The target was large ribosomal subunit protein uL24 from Lachnospira eligens.

Target sequence: MSAVRIKKGDTVKVIAGKDKGKEGKVLSVNAKNHTALVEGVNMVTKHAKPSAANQQGGILHQEAPIDISNIAYSLKGKETKIGYDFKDGKKVRVAKATGEVID

Starting nanobody (VHH), numbered sequentially along the chain: QVQLQESGGGLVQPGGSLRLSCAASGSDFSLMILGWYRQAPGKQRELVAAIDQYGGTAYADSVKGRFTISRDNAKNTVYLQMNSLKPEDTAVYYCTADDPLTQEDYWGQGTQVTVSS

Backbone model:
Amino acid sequence: MSAVRIKKGDTVKVIAGKDKGKEGKVLSVNAKNHTALVEGVNMVTKHAKPSAANQQGGILHQEAPIDISNIAYSLKGKETKIGYDFKDGKKVRVAKATGEVID
Amino acid sequence: QVQLQESGGGLVQPGGSLRLSCAASGSDFSLMILGWYRQAPGKQRELVAAIDQYGGTAYADSVKGRFTISRDNAKNTVYLQMNSLKPEDTAVYYCTADDPLTQEDYWGQGTQVTVSS
């Protein structure tokens, strides 16, 4: 399992699966499980069942985790891999496609 | 560990109002679906209201127009405003939270609401 380079707040693009092509902001990362929550991605419906007596089914929406291997950092709409570089003795993330610091 | 604590229950006359609060500790509520369930003596637990992170809501038919769920993510708190209370609303009310990252459901200990003359 690769080290997780994606962080909360990054804009990512889904590169595999049912939501391929969608972009969204990373809401949370679970490095232990190698998953993330991405805004608007892998949406599921919760509390869906009405009852005839007392409850009409509300349609509630929530992101479900997506495997980090299915997303890529998106810089100005273009996918890029994340690399590392040093600036003033500090390790920073860079977009491999452009060399741009993305921290 | 998420811990949920309800408050605001009590005894109220028919037609009165109460506001329930539920504060969370141990985690950030902002991504969770929050809800209120209730259970009257001898009856099954039922959904009262729920709210998602986008402000979408669901209500039981028996409470629509009388109860309002809301959330304050800065305070990690969910509320249930209960107006025009009826004896049928008498129950223990439970706060719930559904954590999308861990996919765990959390429940409070409950607060008693009694509507009686």
């Amino acid at each position: 399992m690769s080290a997780v380079r994606i962080k909360k707040g990054d804009t990512v693009k889904v590169i595999a699966g049912k939501d391929k092509g969608k972009e969204g902001k990373v809401l949370s990362v679970n490095a232990k499980n190698h998953t993330a929550l991405v805004e608007g991605v892998n949406m599921v419906t919760k509390h869906a069942k009405p009852s005839a007596a007392n409850q009409q089914g509300g349609i509630l929406h929530q992101e479900a985790p997506i495997d980090i291997s299915n997303i890529a950092y998106s810089l100005k709409g273009k996918e890029t891999k994340i690399g590392y570089d040093f600036k003033d003795g500090k390790k920073v993330r860079v977009a491999k496609a452009t060399g741009e610091v993305i921290d | 560990q998420v811990q949920l604590q309800e408050s605001g229950g009590g005894l109220v006359q028919p037609g009165g109002s109460l506001r329930l609060s539920c504060a969370a500790s141990g985690s950030d509520f902002s991504l969770m679906i929050l809800g209120w369930y209730r259970q009257a003596p001898g009856k099954q637990r039922e959904l009262v209201a729920a709210i998602d992170q986008y402000g979408g809501t669901a209500y039981a038919d028996s409470v629509k127009g009388r109860f309002t769920i809301s959330r304050d993510n800065a305070k990690n708190t969910v509320y249930l405003q209960m107006n025009s209370l009826k004896p049928e609303d008498t129950a223990v009310y439970y706060c719930t939270a559904d954590d999308p990252l861990t996919q765990e459901d959390y429940w409070g200990q409950g607060t008693q609401v009694t509507v009686s003359s």

All structures and outcomes described here came from computation, not from experiment.

## Mutant 1: P100→L

P100, in the binder's CDR3, rested against target residues L37 and Q62. The binder with P100→L was predicted to fall far short of the parent, meaning the best design so far, here the starting one. It could not be placed reliably on the target, and the swap was dropped. Leucine is nonpolar like proline but does not restrain the backbone, so the ring may have been needed to hold CDR3 in shape.

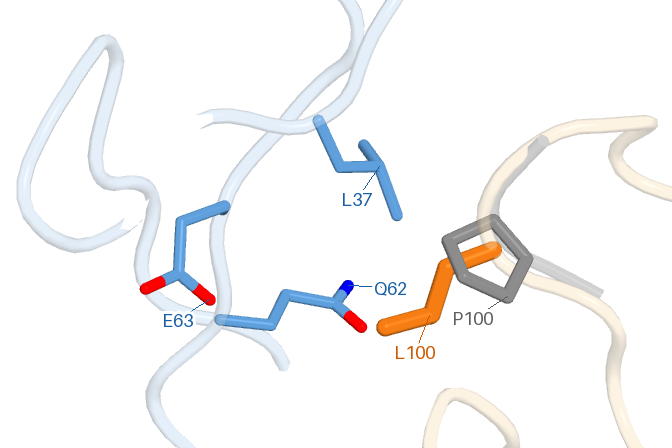
P100→L near target L37, Q62 and E63, with the old side chain in gray, the new one in orange and target residues in blue. Dashes in these pictures mark polar contacts in a single prediction; only those that persist from model to model count as bonds in the text.

## Mutant 2: I33→V + Y54→F

I33 in CDR1 nestled against target K46, L60 and Q62, while Y54 in CDR2 lay against target E63 and hydrogen-bonded to it. The variant was predicted to bind less strongly than the parent and was discarded. Its binding mode was uncertain. Valine is a methylene smaller than isoleucine, and phenylalanine lacks tyrosine's hydroxyl, so looser packing, a lost hydrogen bond or both could have been responsible.

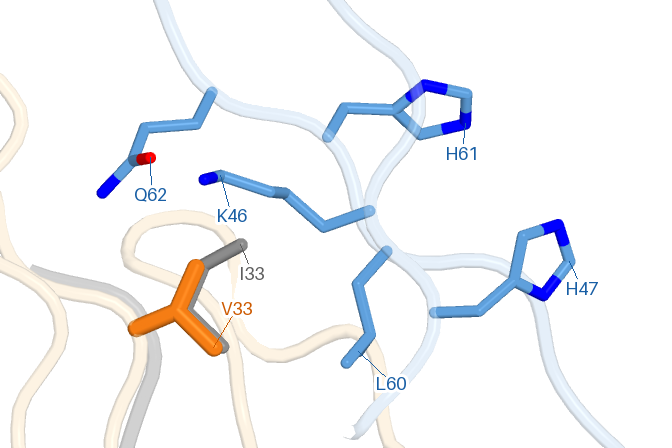
I33→V with target K46, L60 and Q62.

## Mutant 3: T57→Y + L101→F + Q103→R

T57 in CDR2 only grazed target G58 and L60. In CDR3, L101 sat on target S28, N30 and L37, and Q103 brushed target P65. With these swaps in the binder, predicted affinity rose, and the mutant became the parent.

F101 kept the leucine's partners and also reached target T35, A36 and P65. Y57 remained marginal, R103 lightly touched target V44 and Q62, and the backbone of binder L31 gained a hydrogen bond to target Q62. A broad aromatic ring covering more of the target's strands was the most plausible source of the gain, although L101→F was never tested alone.

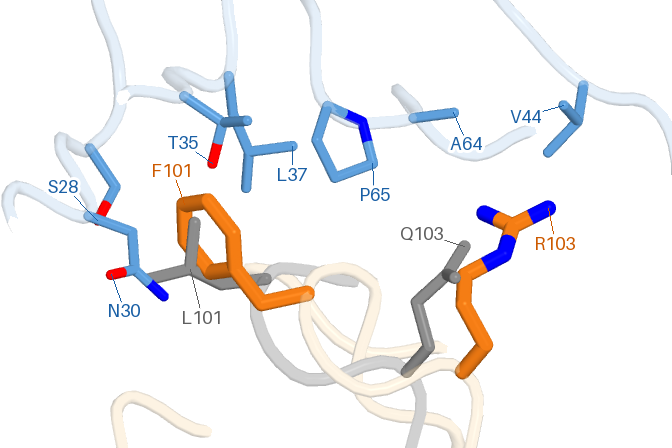
L101→F and Q103→R among target S28, N30, T35, L37, V44 and P65.

## Mutant 4: L31→M + G56→F + F101→N

L31 in CDR1 contacted target L27 and L37, with its backbone bonded to target Q62. G56 in CDR2 skimmed target L60, and F101 covered the patch around target L37. The binder carrying all three swaps was predicted to underperform the parent by a wide margin and was rejected.

No dependable complex emerged. A small, polar asparagine would have given up much of the ring's nonpolar contact, but replacing a glycine with a bulky residue could also have strained CDR2. The methionine's share could not be separated from these.

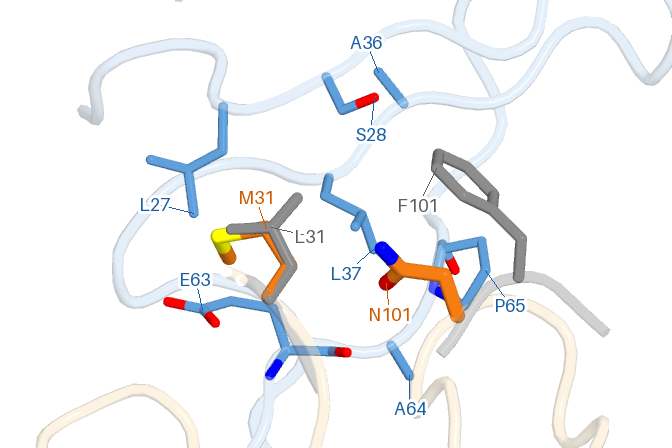
F101→N and L31→M laid onto the parent's pose, near target L27, S28, L37 and P65.

## Mutant 5: L31→Y

Binder L31, which leaned on target L27 and L37 and made the backbone bond to target Q62, was now changed alone. The variant was predicted to bind more strongly than the parent and replaced it.

Y31 retained both target leucines and added target S28, although the backbone bond was no longer seen. The larger, flat side chain probably covered this nonpolar strand surface more fully. Here the gain could be assigned to a single swap.

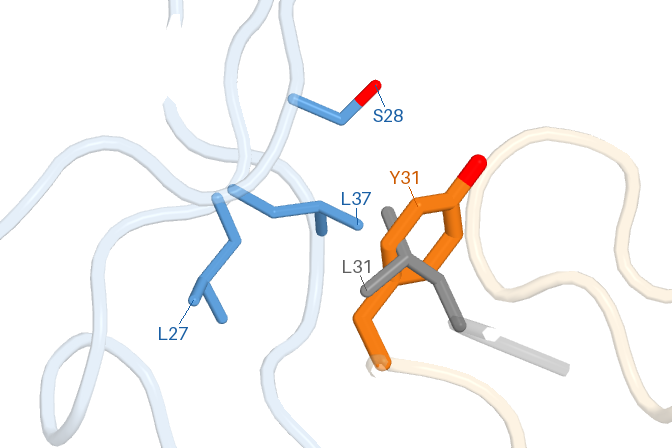
L31→Y against target L27, S28 and L37.

## Mutant 6: Y31→R + I33→F

Both swaps lay in CDR1, where Y31 covered target L27, S28 and L37, and I33 fitted against target K46, L60 and Q62. When they were introduced, predicted affinity fell steeply, so the parent stayed.

The mutant had no well-defined position on the target. Arginine would have brought a charge to a leucine-rich surface, and phenylalanine may have been too bulky for the isoleucine's space. Either could have accounted for the loss.

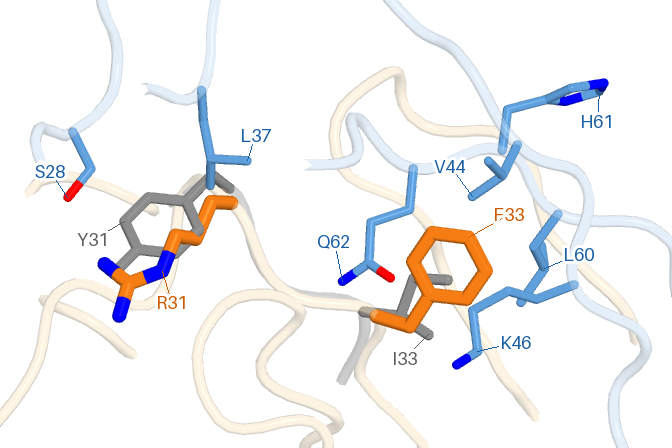
I33→F and Y31→R near target S28, L37, K46, L60 and Q62.

## Mutant 7: Y57→T

Y57 in CDR2 made only glancing contact with target L60. The binder with the original threonine restored matched the parent in the prediction, and the tyrosine was retained.

T57 brushed the target from G57 to L60 without settling against it. The position therefore seemed to contribute little, which suggested that the gain in mutant 3 had come from the CDR3 swaps.

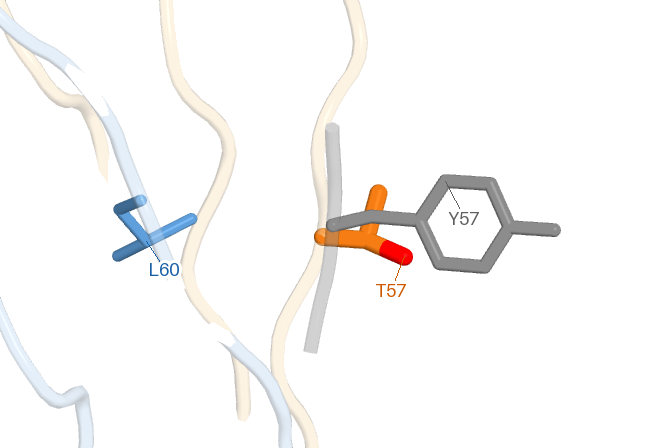
Y57→T beside target L60.

## Mutant 8: I51→V

I51 in CDR2 scarcely reached target L60. The valine variant was predicted to bind about as strongly as the parent and was not adopted. V51 had no persistent partner on the target, so the contact it gave up had apparently been worth little.

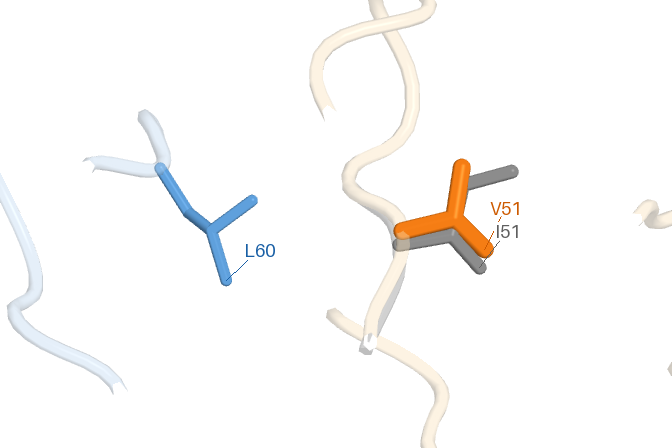
I51→V near target L60.

## Mutant 9: Q53→L

Q53 in CDR2 formed a hydrogen bond with target E63. With leucine in its place, predicted affinity held, and the parent was unchanged.

L53 could not make that bond and merely grazed target E63. A hydrogen bond exposed to solvent often yields little net energy because water can satisfy the same groups, which may explain why this one was dispensable.

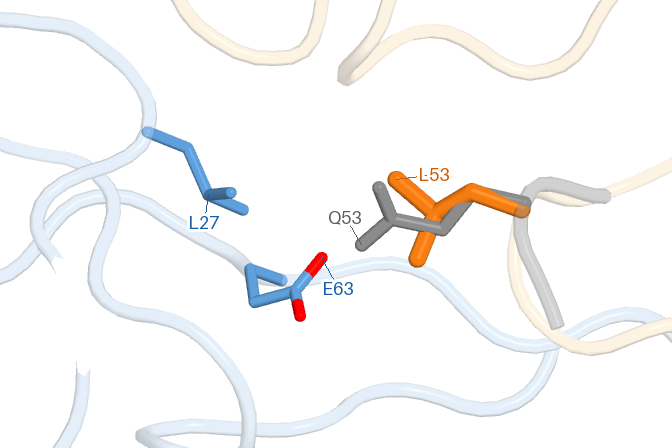
Q53→L with target L27 and E63.

## Mutant 10: D28→N + A50→E + F101→Y

D28 in CDR1 formed a salt bridge with target K8, and A50 in CDR2 lightly touched target L60. F101 spread across target S28, V29, N30, T35, A36, L37 and P65. The binder with these swaps was predicted to be much weaker than the parent and was set aside.

Its placement was too uncertain to reveal new contacts. Asparagine removed the charge needed for the salt bridge, glutamate put a charge near a leucine, and tyrosine added a hydroxyl to a closely fitted ring. Each was a plausible liability, and none was isolated.

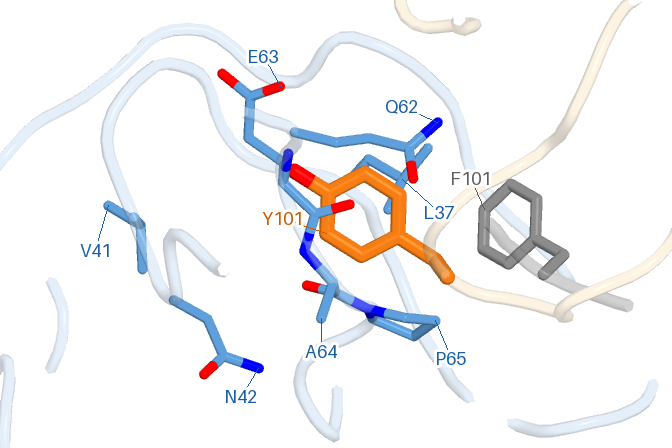
F101→Y laid onto the parent's pose, near target L37, Q62, E63 and P65.

## Mutant 11: Y54→V

Y54 in CDR2 lay against target M43 and E63 and hydrogen-bonded to the glutamate. The valine variant was predicted to bind less strongly than the parent and was dropped.

V54 lost these contacts and only brushed target H61. It probably lacked both the reach and the polar tip needed here. This agreed with mutant 2, where Y54→F had been part of a loss, but did not establish whether the ring or the hydroxyl mattered more.

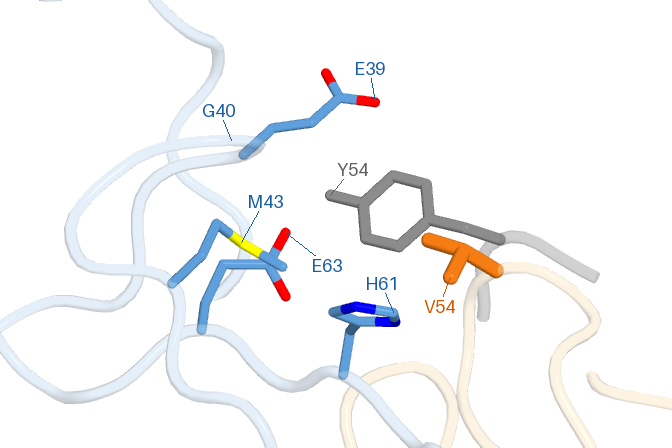
Y54→V with target M43, H61 and E63.

## Mutant 12: Q53→R + T102→E

Binder Q53 still hydrogen-bonded to target E63, while T102 in CDR3 had no lasting contact with the target. Once both swaps were made, predicted affinity rose, and this mutant became the parent.

R53 lay along target L27 and formed a salt bridge with E39 in a target loop, and binder Y54 gained a hydrogen bond to the backbone of target G40. Arginine's long aliphatic stem and charged tip suited a leucine with an acid nearby, offering a pairing that neither glutamine nor leucine had made. E102 stayed clear of the target, so R53 was the likelier cause, though an indirect contribution from E102 remained possible.

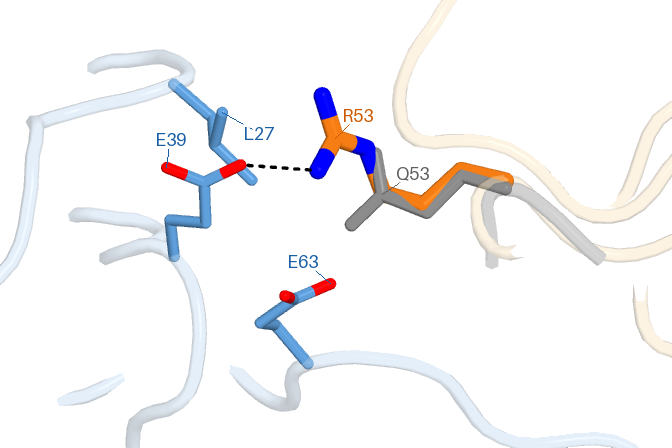
Q53→R with target L27, E39 and E63.

## Mutant 13: D98→A

D98 in CDR3 made a salt bridge with target K46 and a backbone hydrogen bond to target Q62. The binder with D98→A was predicted to perform on a par with the parent, which kept its aspartate.

A98 preserved the backbone bond but lost the salt bridge. The attraction between those charges may have done little more than repay the cost of stripping water from them.

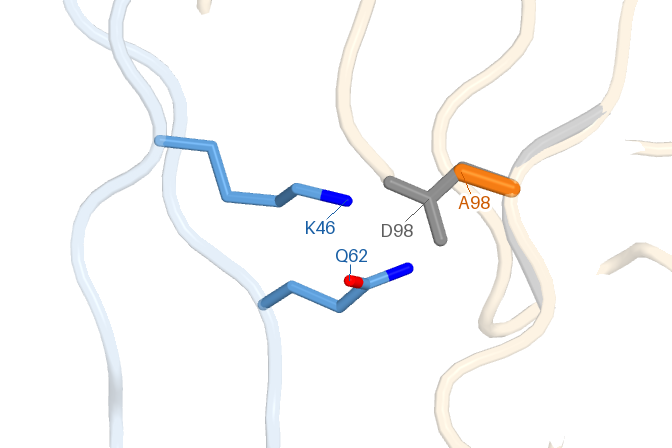
D98→A with target K46 and Q62.

## Mutant 14: I51→Q + Y57→V + D98→A

In CDR2, I51 skimmed target L60, and Y57 skimmed target G58 and L60. D98 held its salt bridge to target K46 and its backbone bond to target Q62. The variant was predicted to bind about as strongly as the parent and was not carried forward.

Q51 and V57 made the same faint contacts as their predecessors, and A98 again kept only the backbone bond. Together with the earlier single swaps, this suggested that all three positions were tolerant.

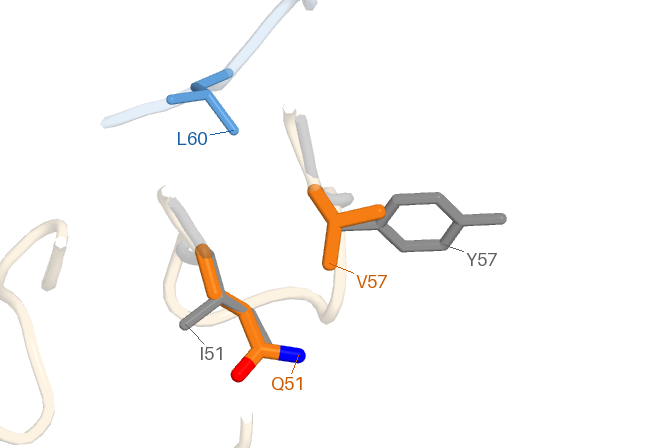
Y57→V and I51→Q near target L60.

## Mutant 15: A50→S

A50 in CDR2 was in light contact with target L60. When serine was put in, predicted affinity held steady, and the alanine stayed. S50 grazed target A48 and L60 but formed no hydrogen bond with the target. A small polar group thus seemed acceptable here, although that said little about the larger, charged glutamate of mutant 10.

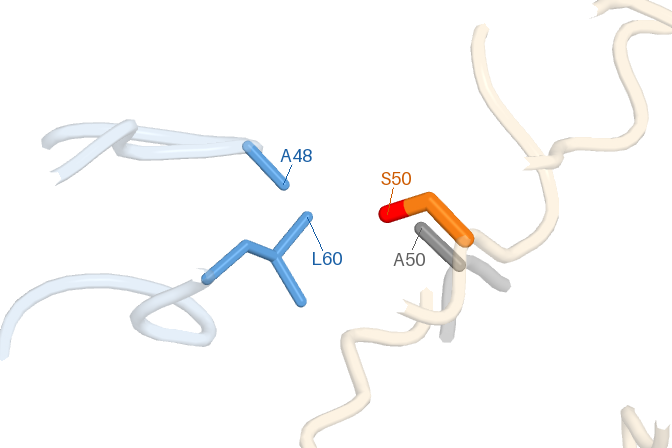
A50→S with target A48 and L60.

## Mutant 16: I33→R + D52→E

Binder I33 sat against target K46, L60 and Q62. D52 in CDR2 rested on target L60 and hydrogen-bonded to the backbone of target H61. The binder with both swaps was predicted to fall well below the parent and was rejected.

R33 still touched target L60 and bonded to the backbone of target H47, but lost target K46 and Q62. E52 kept the aspartate's contacts and also pressed against target H61. The new contacts evidently did not compensate. Arginine may have fitted poorly and been repelled by target K46, or the longer glutamate may have shifted CDR2.

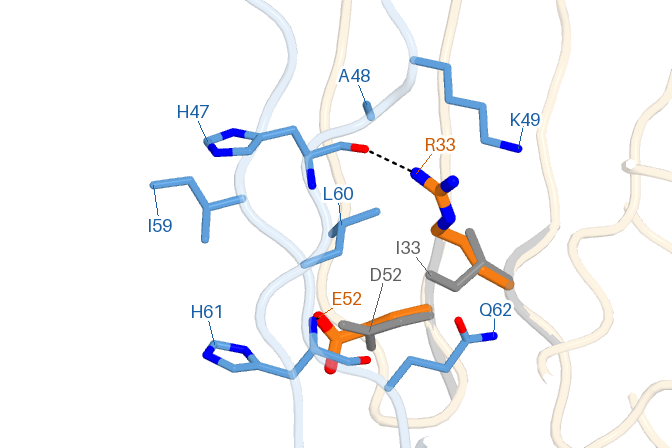
I33→R and D52→E near target H47, L60, H61 and Q62.

## The final design

The best design was mutant 12, which carried L31→Y + Q53→R + T57→Y + L101→F + T102→E + Q103→R. It was predicted to bind far better than the starting nanobody, and its interface was modelled with confidence.

Final sequence: QVQLQESGGGLVQPGGSLRLSCAASGSDFSYMILGWYRQAPGKQRELVAAIDRYGGYAYADSVKGRFTISRDNAKNTVYLQMNSLKPEDTAVYYCTADDPFEREDYWGQGTQVTVSS

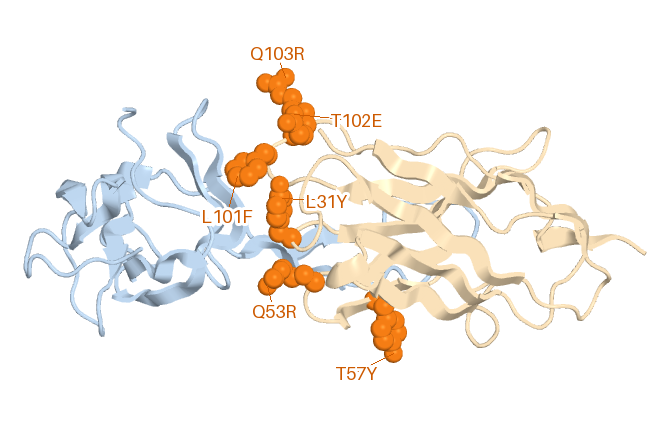
The final complex, with the target in pale blue, the binder in pale orange and the side chains that differ from the start as orange spheres.

## What the predictions favored

The predictions favored broad aromatic cover of the target strands around L27 and L37, supplied by binder Y31 and F101, with P100 alongside. In CDR2 they favored a tyrosine at 54, reaching target G40, M43 and E63, and probably an arginine at 53, spanning target L27 and E39. Near target L60, the medium-sized nonpolar I33 and the short D52 appeared worth keeping, as did binder D28 opposite target K8, although these were only ever changed in combination.

Binder positions 51, 57 and 98 tolerated the replacements tried, and position 50 accepted serine. Neither the hydrogen bond from binder Q53 nor the salt bridge from binder D98 proved necessary in the models.

The clearest swaps to avoid were P100→L and Y54→V, each of which lowered predicted affinity on its own. Evidence from combined swaps also argued, less firmly, against resizing position 33, placing charges at 31, 33 or 50, adding bulk at 56, and putting polar groups at 101.